The starting design is a 94-residue minibinder modelled against a TerB family tellurite resistance protein from Rhodocyclales.

Target sequence: MRSYPDDSTEAVARVVSLAMLVDGGLDPAETALVARSGMIEQLGLSPDGFDRVVQDFCHDLLQCSAHWSAGRLSLSPEVVEQLLGEIHQPAQRVRLLRTMLEIVAADGRVTQAEAALLSHAMRRWGDDLEH

Starting binder: KRIEELKELISDFAKFGNPKPFFKKFKKKFGPPDDDEDDEDFFEKLEDEDLIFFLVELFLILADKIEEAKNEEDKAKIKEVAAEIRRLVADLPQ

In silico complex, binder last:
């Protein structure tokens, strides 16, 4: 799993990609939401730049011992911690957490993997709002 | 227990926002179509995954209220409720 500079557009894009892929693949409802919502542009990403990060993330996941079960990707907590740990700006953490909720809400169900991701983000990022 | 903690959280949240429109939307999305059920009984039936989603949504509402706050005393009060949400999320199994 490659490292990006802290708070880089690539690190941000990869967290969006994580939320889309946490259930083992791109869901059509999530893909349509991302495409029409302008959330990529609101995060300061170009469409080509985002596509490159998604492709690189998928490639890195195949190099890691990622586990597929019933069409779902199982991510280690260490990978999730690395990706969330690259985001330090409080405003960016809030925007990303909101973006993650929108992606999770797209199909009307909250899976265990999605809930685990949200819980992890709250543990890692939520401290900034207590000060 | 968990239910008592949630009741206390909702009471504290209500000082800064109206939770009822949010509950109506949330019940429609995750709950059964039984309108006779009160809010506390509804929360008893929620799976941990749905409860985590609910708590994170409340947290983000409070983040907006922090941005809107006019003085540091109000910000601090809202931040205390946000911290309570974080503790509840951390206590849930994942």
């Amino acid at each position: 799993m490659r490292s990006y500079p802290d708070d880089s557009t690539e690190a941000v894009a990869r967290v969006v990609s994580l939320a889309m892929l946490v259930d083992g693949g791109l869901d059509p409802a999530e893909t349509a939401l991302v495409a029409r919502s302008g959330m990529i542009e609101q995060l300061g990403l170009s469409p080509d730049g985002f596509d490159r990060v998604v492709q690189d993330f998928c490639h890195d996941l195949l190099q890691c011992s990622a586990h597929w079960s019933a069409g779902r990707l199982s991510l280690s907590p260490e990978v999730v911690e690395q990706l969330l740990g690259e985001i330090h700006q409080p405003a960016q953490r809030v925007r990303l957490l909101r973006t993650m909720l929108e992606i999770v809400a797209a199909d009307g169900r909250v899976t265990q993997a999605e809930a685990a991701l949200l819980s992890h983000a709250m543990r890692r990022w939520g401290d900034d709002l207590e000060h | 227990k968990r239910i008592e903690e949630l009741k206390e959280l909702i009471s504290d949240f209500a000082k800064f926002g109206n939770p009822k429109p949010f509950f109506k939307k949330f019940k429609k999305k995750f709950g059964p179509p039984d309108d006779d059920e009160d809010d506390e009984d509804f929360f008893e039936k929620l799976e941990d995954e749905d409860l985590i989603f609910f708590l994170v949504e409340l947290f983000l509402i409070l983040a907006d209220k922090i941005e809107e706050a006019k003085n540091e005393e109000d910000k601090a009060k809202i931040k205390e409720v946000a911290a309570e949400i974080r503790r509840l999320v951390a206590d849930l199994p994942q």

The binder's fourth helix lays F53, V56, F59 and L60 against a largely hydrophobic target surface around L97, L101 and M122. Its fifth helix runs alongside, reaching the target from S119 to H131, while its second touches the target's A105 and V110. All structures and binding outcomes here come from computation, not measurement. Each step edits the template, meaning the best design so far.

What does D38S do, in a binder loop where the aspartate has no steady contact with the target? It is predicted to improve binding and joins the template. The serine makes no steady contact either, so the contacts do not explain the gain.

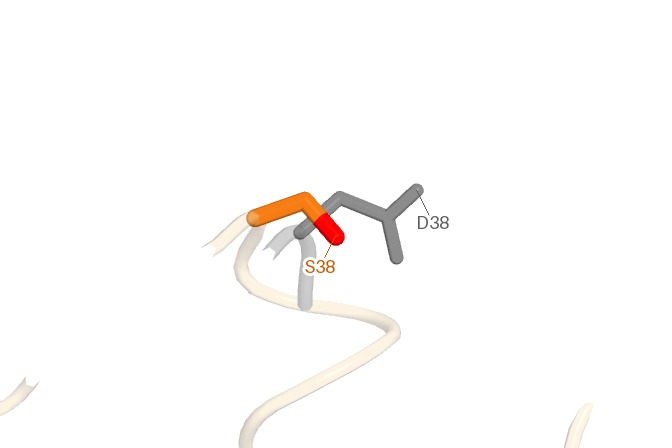
D38S, in the close-up colours of gray for the old side chain, orange for the new and blue for target residues, none of which is near enough to appear here. The close-ups each come from a single predicted structure, whose polar contacts are dashed; only those that persist from model to model count as bonds in the text.

Binder V56, in the fourth helix, rests against the target's L97, L101 and M122. How does V56F fare? Predicted binding is greatly impaired, and the valine stays. The variant cannot be placed on the target with confidence, perhaps because the ring is too large for the space.

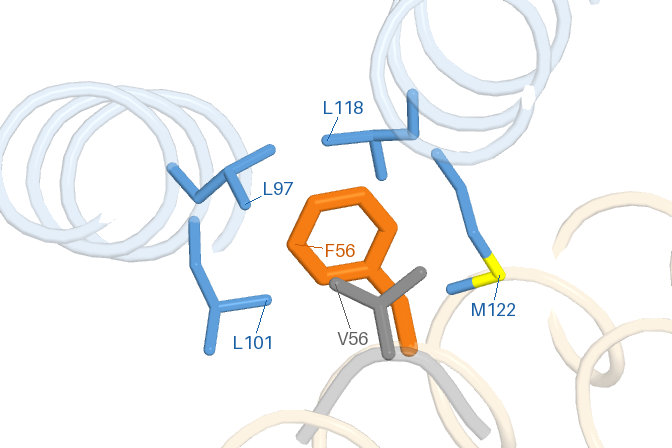
V56F with target L97, L101, L118 and M122.

What follows from D64W, at a fourth-helix aspartate that forms a salt bridge with target R98? The edit is predicted to impair binding and is dropped. Tryptophan finds no lasting contact, and a new hydrogen bond between binder F30 and target R109 apparently cannot make up for the lost charge pair.

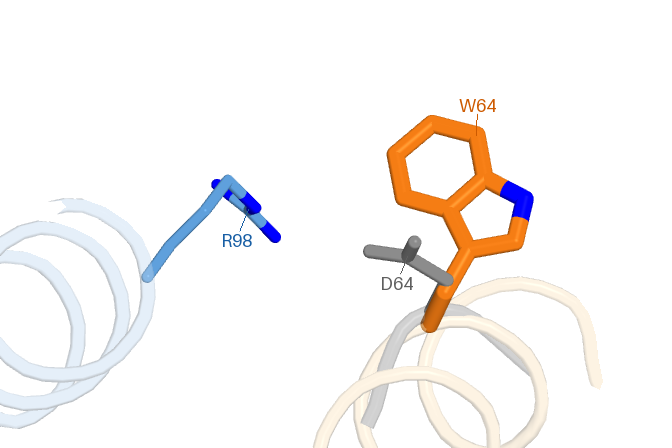
D64W with target R98.

The binder's terminal Q94 touches target A116 and S119 and hydrogen-bonds to S119 and R123. Does Q94L matter? Predicted binding hardly moves, so the template stands. Leucine lies against target A115 and S119 without those hydrogen bonds, suggesting that they contribute little or that packing replaces them.

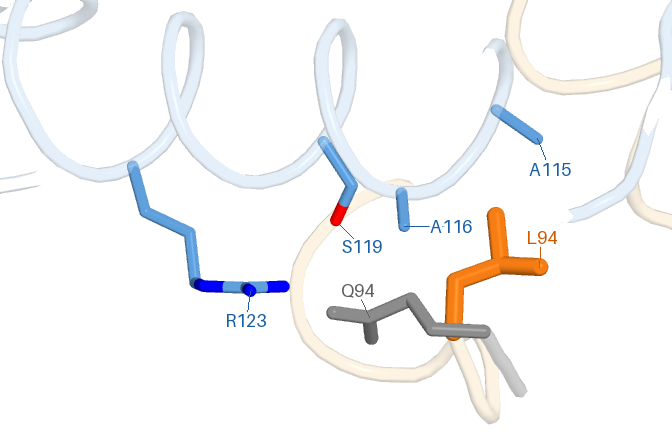
Q94L with target A115, A116, S119 and R123.

How about F59I, where the binder's ring extends from the fourth helix to target L97, M122, G126 and L129? This is predicted to impair binding severely and is discarded. Isoleucine keeps M122 and L129 but loses L97 and G126. The smaller, branched side chain probably leaves a broad site underfilled.

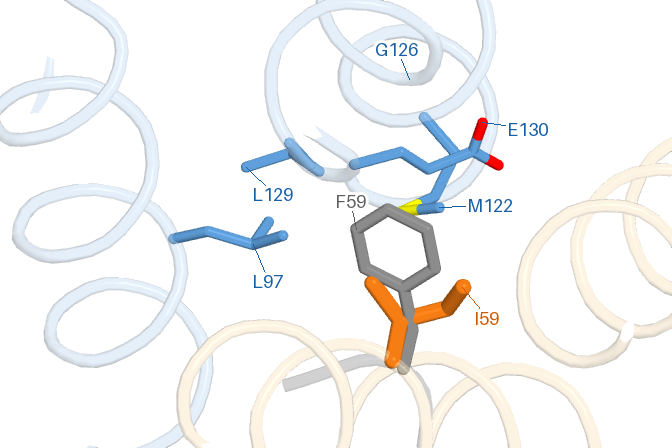
F59I with target L97, M122, G126, L129 and E130.

And F59W, replacing the same ring between target L97, M122, G126 and L129? Binding is predicted to improve, and W59 enters the template. Tryptophan keeps those partners, reaches target V94 and hydrogen-bonds to the backbone of G126. Its larger surface and ring NH likely suit the site, even though binder R86 loses its salt bridge to target D127.

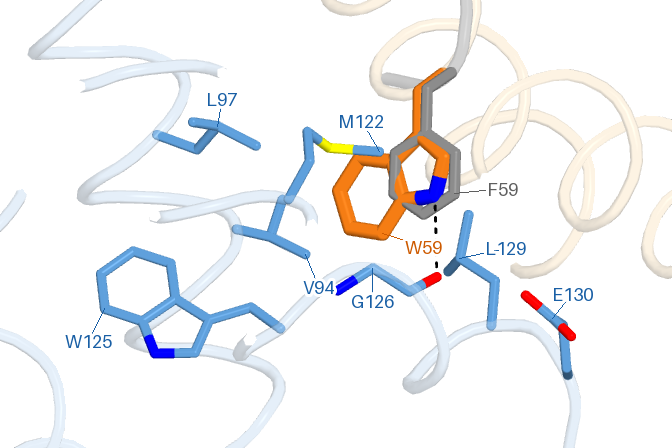
F59W with target V94, L97, M122, G126 and L129.

Binder E57, in the fourth helix, leans on target L101. What comes of reversing its charge with E57R? Predicted binding stays about level, and the glutamate remains. Arginine leans on L101 too, so the contact probably depends on the side chain's carbon stem more than its charge.

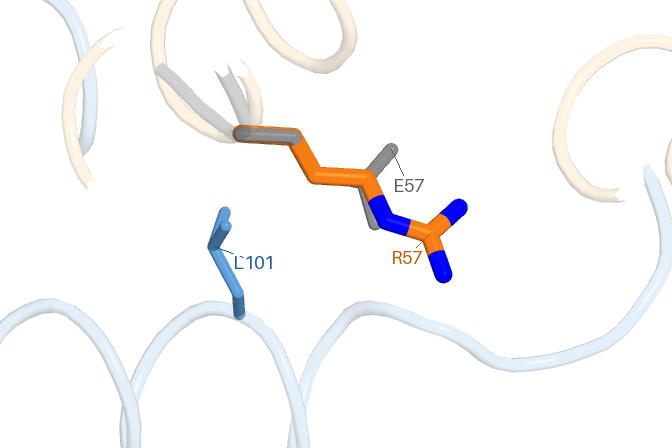
E57R with target L101.

What does V56F do now that the template carries W59 and the valine sits against target L101 and M122? Again it is predicted to impair binding heavily and is rejected. The ring adds target L97 and L118, but binder W59 loses target V94 and its hydrogen bond to G126. The extra bulk seems to disturb the fit of its neighbour.

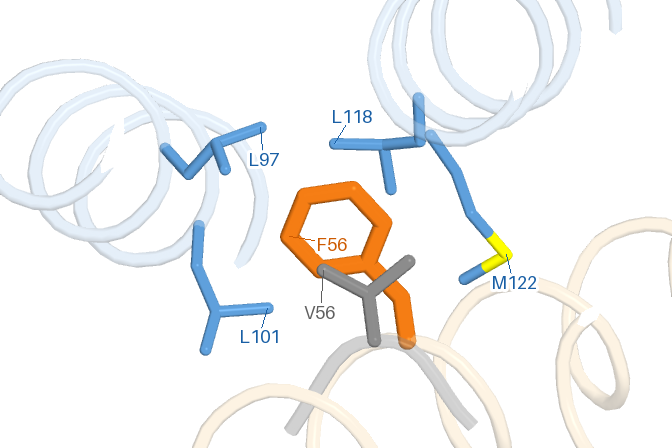
V56F in the W59 template, with target L97, L101, L118 and M122.

Binder A63, one helical turn beyond W59, touches target L129. What is the effect of A63T? The prediction is impaired binding, so alanine is retained. Threonine still meets L129, but binder W59 loses target V94 and the G126 hydrogen bond, and binder L60 loses target L101. Even a small branch may crowd this spot.

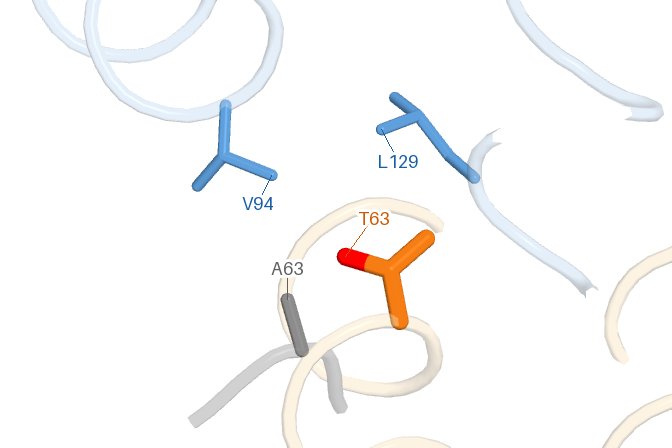
A63T with target V94 and L129.

How does the design respond to I66V, farther along that helix, where isoleucine also contacts target L129? No real change in binding is predicted, and the edit is not kept. Valine only grazes L129, which suggests that this contact carries little weight.

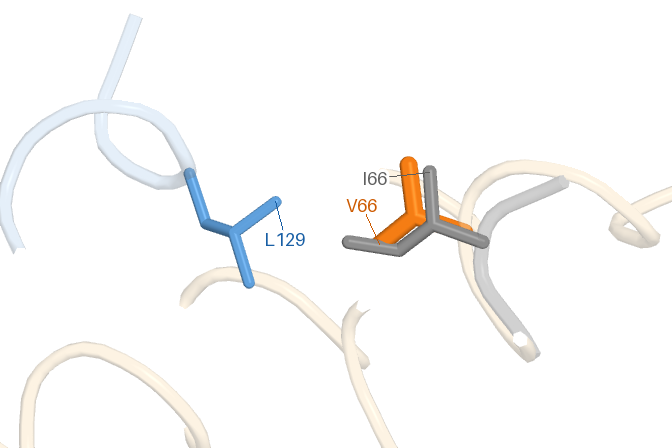
I66V with target L129.

In the present template, binder Q94 merely brushes target Q112, A115, A116 and S119. What does Q94H bring? It leaves predicted binding much as it was and is set aside. Histidine settles against A116, but a contact at a presumably mobile chain end may be worth little.

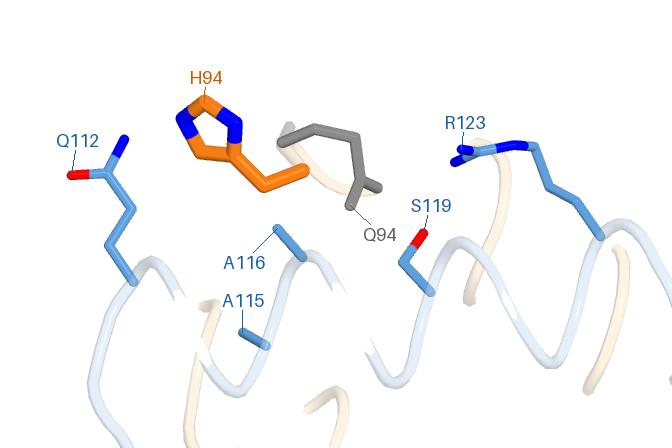
Q94H with target Q112, A115, A116 and S119.

What happens with L46K, at a binder loop residue that has no consistent target contact? Binding is predicted to be impaired, and leucine stays. Lysine has no consistent contact either, but binder D50 loses its hydrogen bond to the backbone of target V110. The loop may shift, or the new charge may sit poorly near target R109.

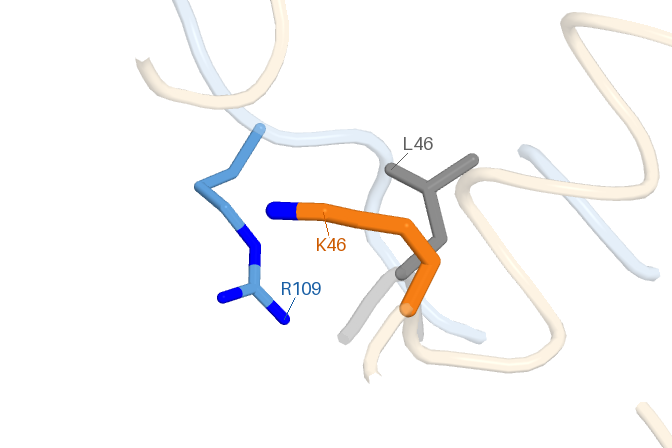
L46K with target R109.

Does Q94L behave differently in this template, where the glutamine only skims target Q112, A115, A116 and S119? Its predicted effect is again negligible, and glutamine remains. Leucine rests on A115. With glutamine, histidine and leucine faring alike, the position appears tolerant.

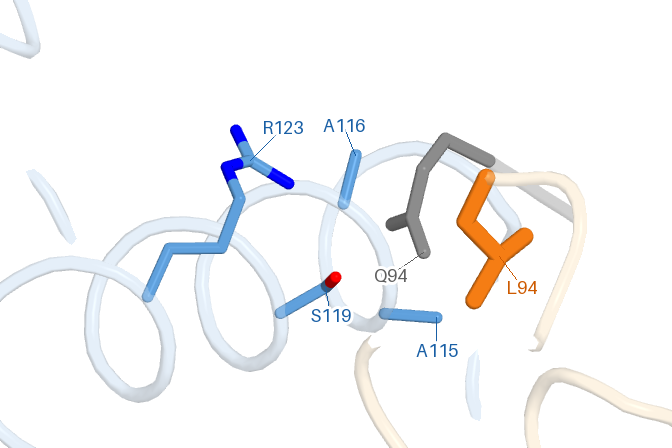
Q94L in the W59 template, with target A115, A116, S119 and R123.

Binder I52, in the fourth helix, makes glancing contact with target A115, L118 and S119. Where does I52L lead? Predicted binding is essentially unchanged, as is the template. Leucine sits more firmly on A115 and S119, while binder V89 loses S119, so the gain and loss may cancel.

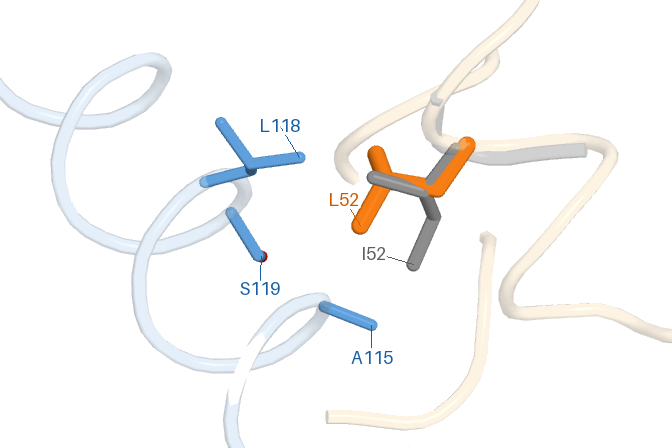
I52L with target A115, L118 and S119.

What about E49P, at the start of the binder's fourth helix, where glutamate lies against target V110, T111, Q112 and A115? Proline is predicted to improve binding and is carried forward. It keeps all of these but Q112. Proline often suits a helix's first turn, and it may steady the backbone while presenting a nonpolar ring to V110 and A115.

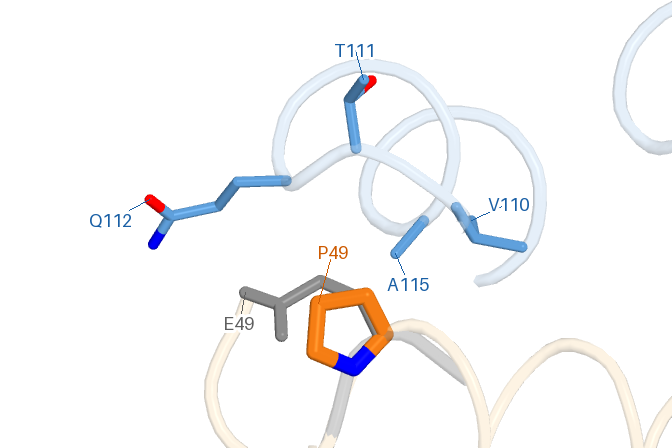
E49P with target V110, T111, Q112 and A115.

In the fifth helix, binder K79 touches target L129 and hydrogen-bonds to the backbone of H131. How does K79W turn out? It is predicted to impair binding and is not adopted. Tryptophan contacts target L129, E130 and H131, and the hydrogen bond moves to the backbone of L129. A flexible positive side chain may better suit the target's acidic chain end.

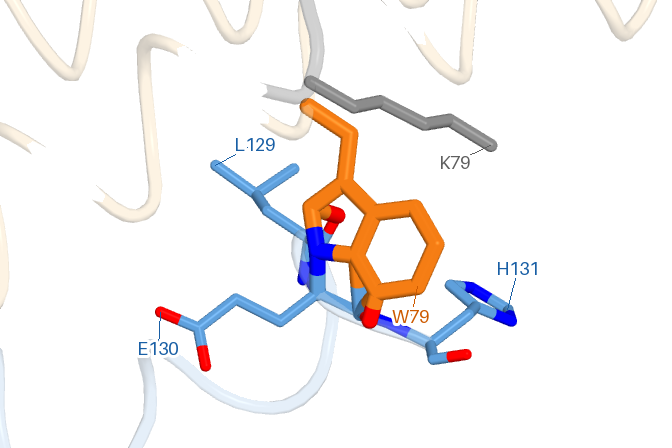
K79W with target L129, E130 and H131.

Binder R86, in the same helix, lies along target G126, D127 and E130 and forms a salt bridge with E130. What does R86E do? Predicted binding is sharply impaired, so arginine stays. Glutamate touches target M122 and G126, the salt bridge disappears, and binder W59 loses its hydrogen bond to G126. Repulsion from the acidic D127 and E130 is a likely cause.

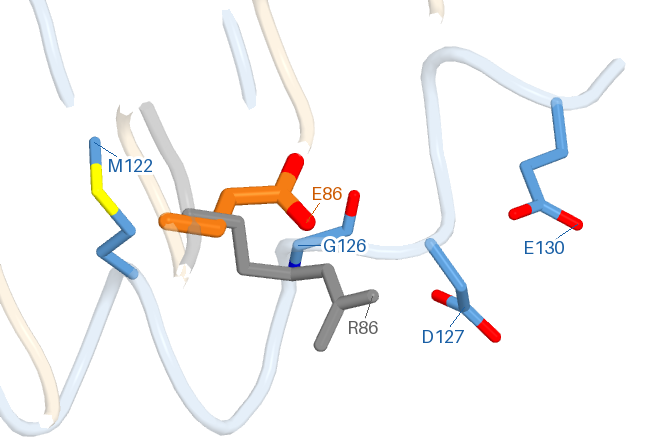
R86E with target M122, G126, D127 and E130.

What results from L60Y, at a fourth-helix leucine nestled against target V94, L97, R98 and L101? The edit is predicted to impair binding greatly, and leucine is kept. Tyrosine has the same partners, but binder W59 loses target V94 and the G126 hydrogen bond, and binder P49 loses target A115. The bigger ring probably pushes the helix out of its seat.

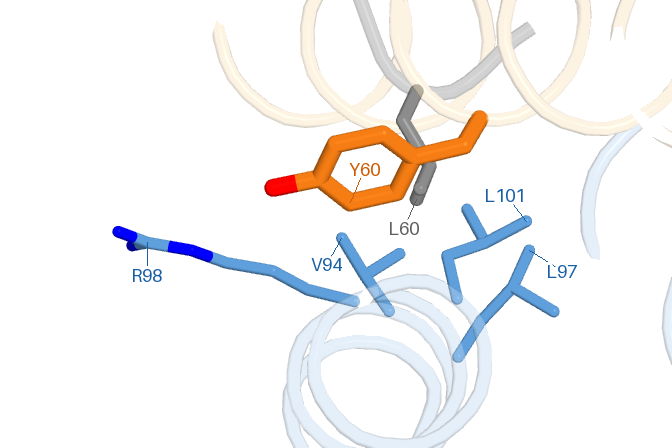
L60Y with target V94, L97, R98 and L101.

The best design overall carries D38S+E49P+F59W. It is predicted to bind far better than the starting design, with a confidently modelled interface.

Final binder: KRIEELKELISDFAKFGNPKPFFKKFKKKFGPPDDDESDEDFFEKLEDPDLIFFLVELWLILADKIEEAKNEEDKAKIKEVAAEIRRLVADLPQ

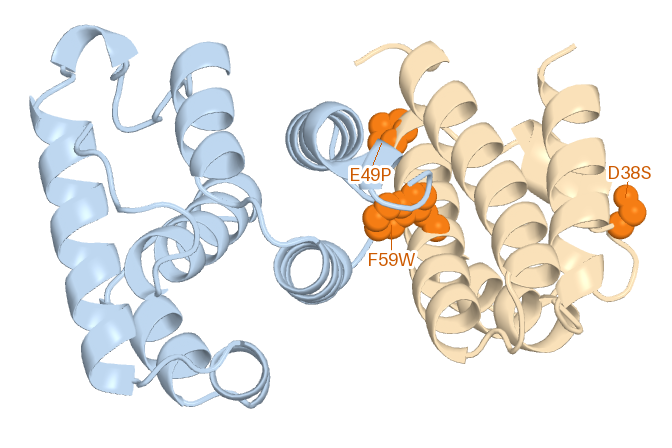
The final complex, with the target in pale blue, the binder in pale orange and the side chains changed from the start as orange spheres.

The predictions favor a closely fitted hydrophobic face on the binder's fourth helix. Position 59 does best with tryptophan, which spans target V94, L97, M122 and L129 and hydrogen-bonds to the G126 backbone. Its neighbours should stay modest in size, with valine at 56, leucine at 60 and alanine at 63. Binder F53, never edited, covers target L101, V104, A105 and V110, and proline is favored at 49.

Around that face, the predictions favor complementary charges: binder D64 opposite target R98, R86 beside the target's acidic D127 and E130, and K79 near its chain end. Serine at binder position 38 and leucine at 46 are preferred to the alternatives tried, despite lacking steady contacts, while 52, 57, 66 and 94 tolerate the edits made there. The changes to avoid are shrinking residue 59, crowding it with larger neighbours, trading the charges at 64 or 79 for tryptophan, and putting an acid at 86.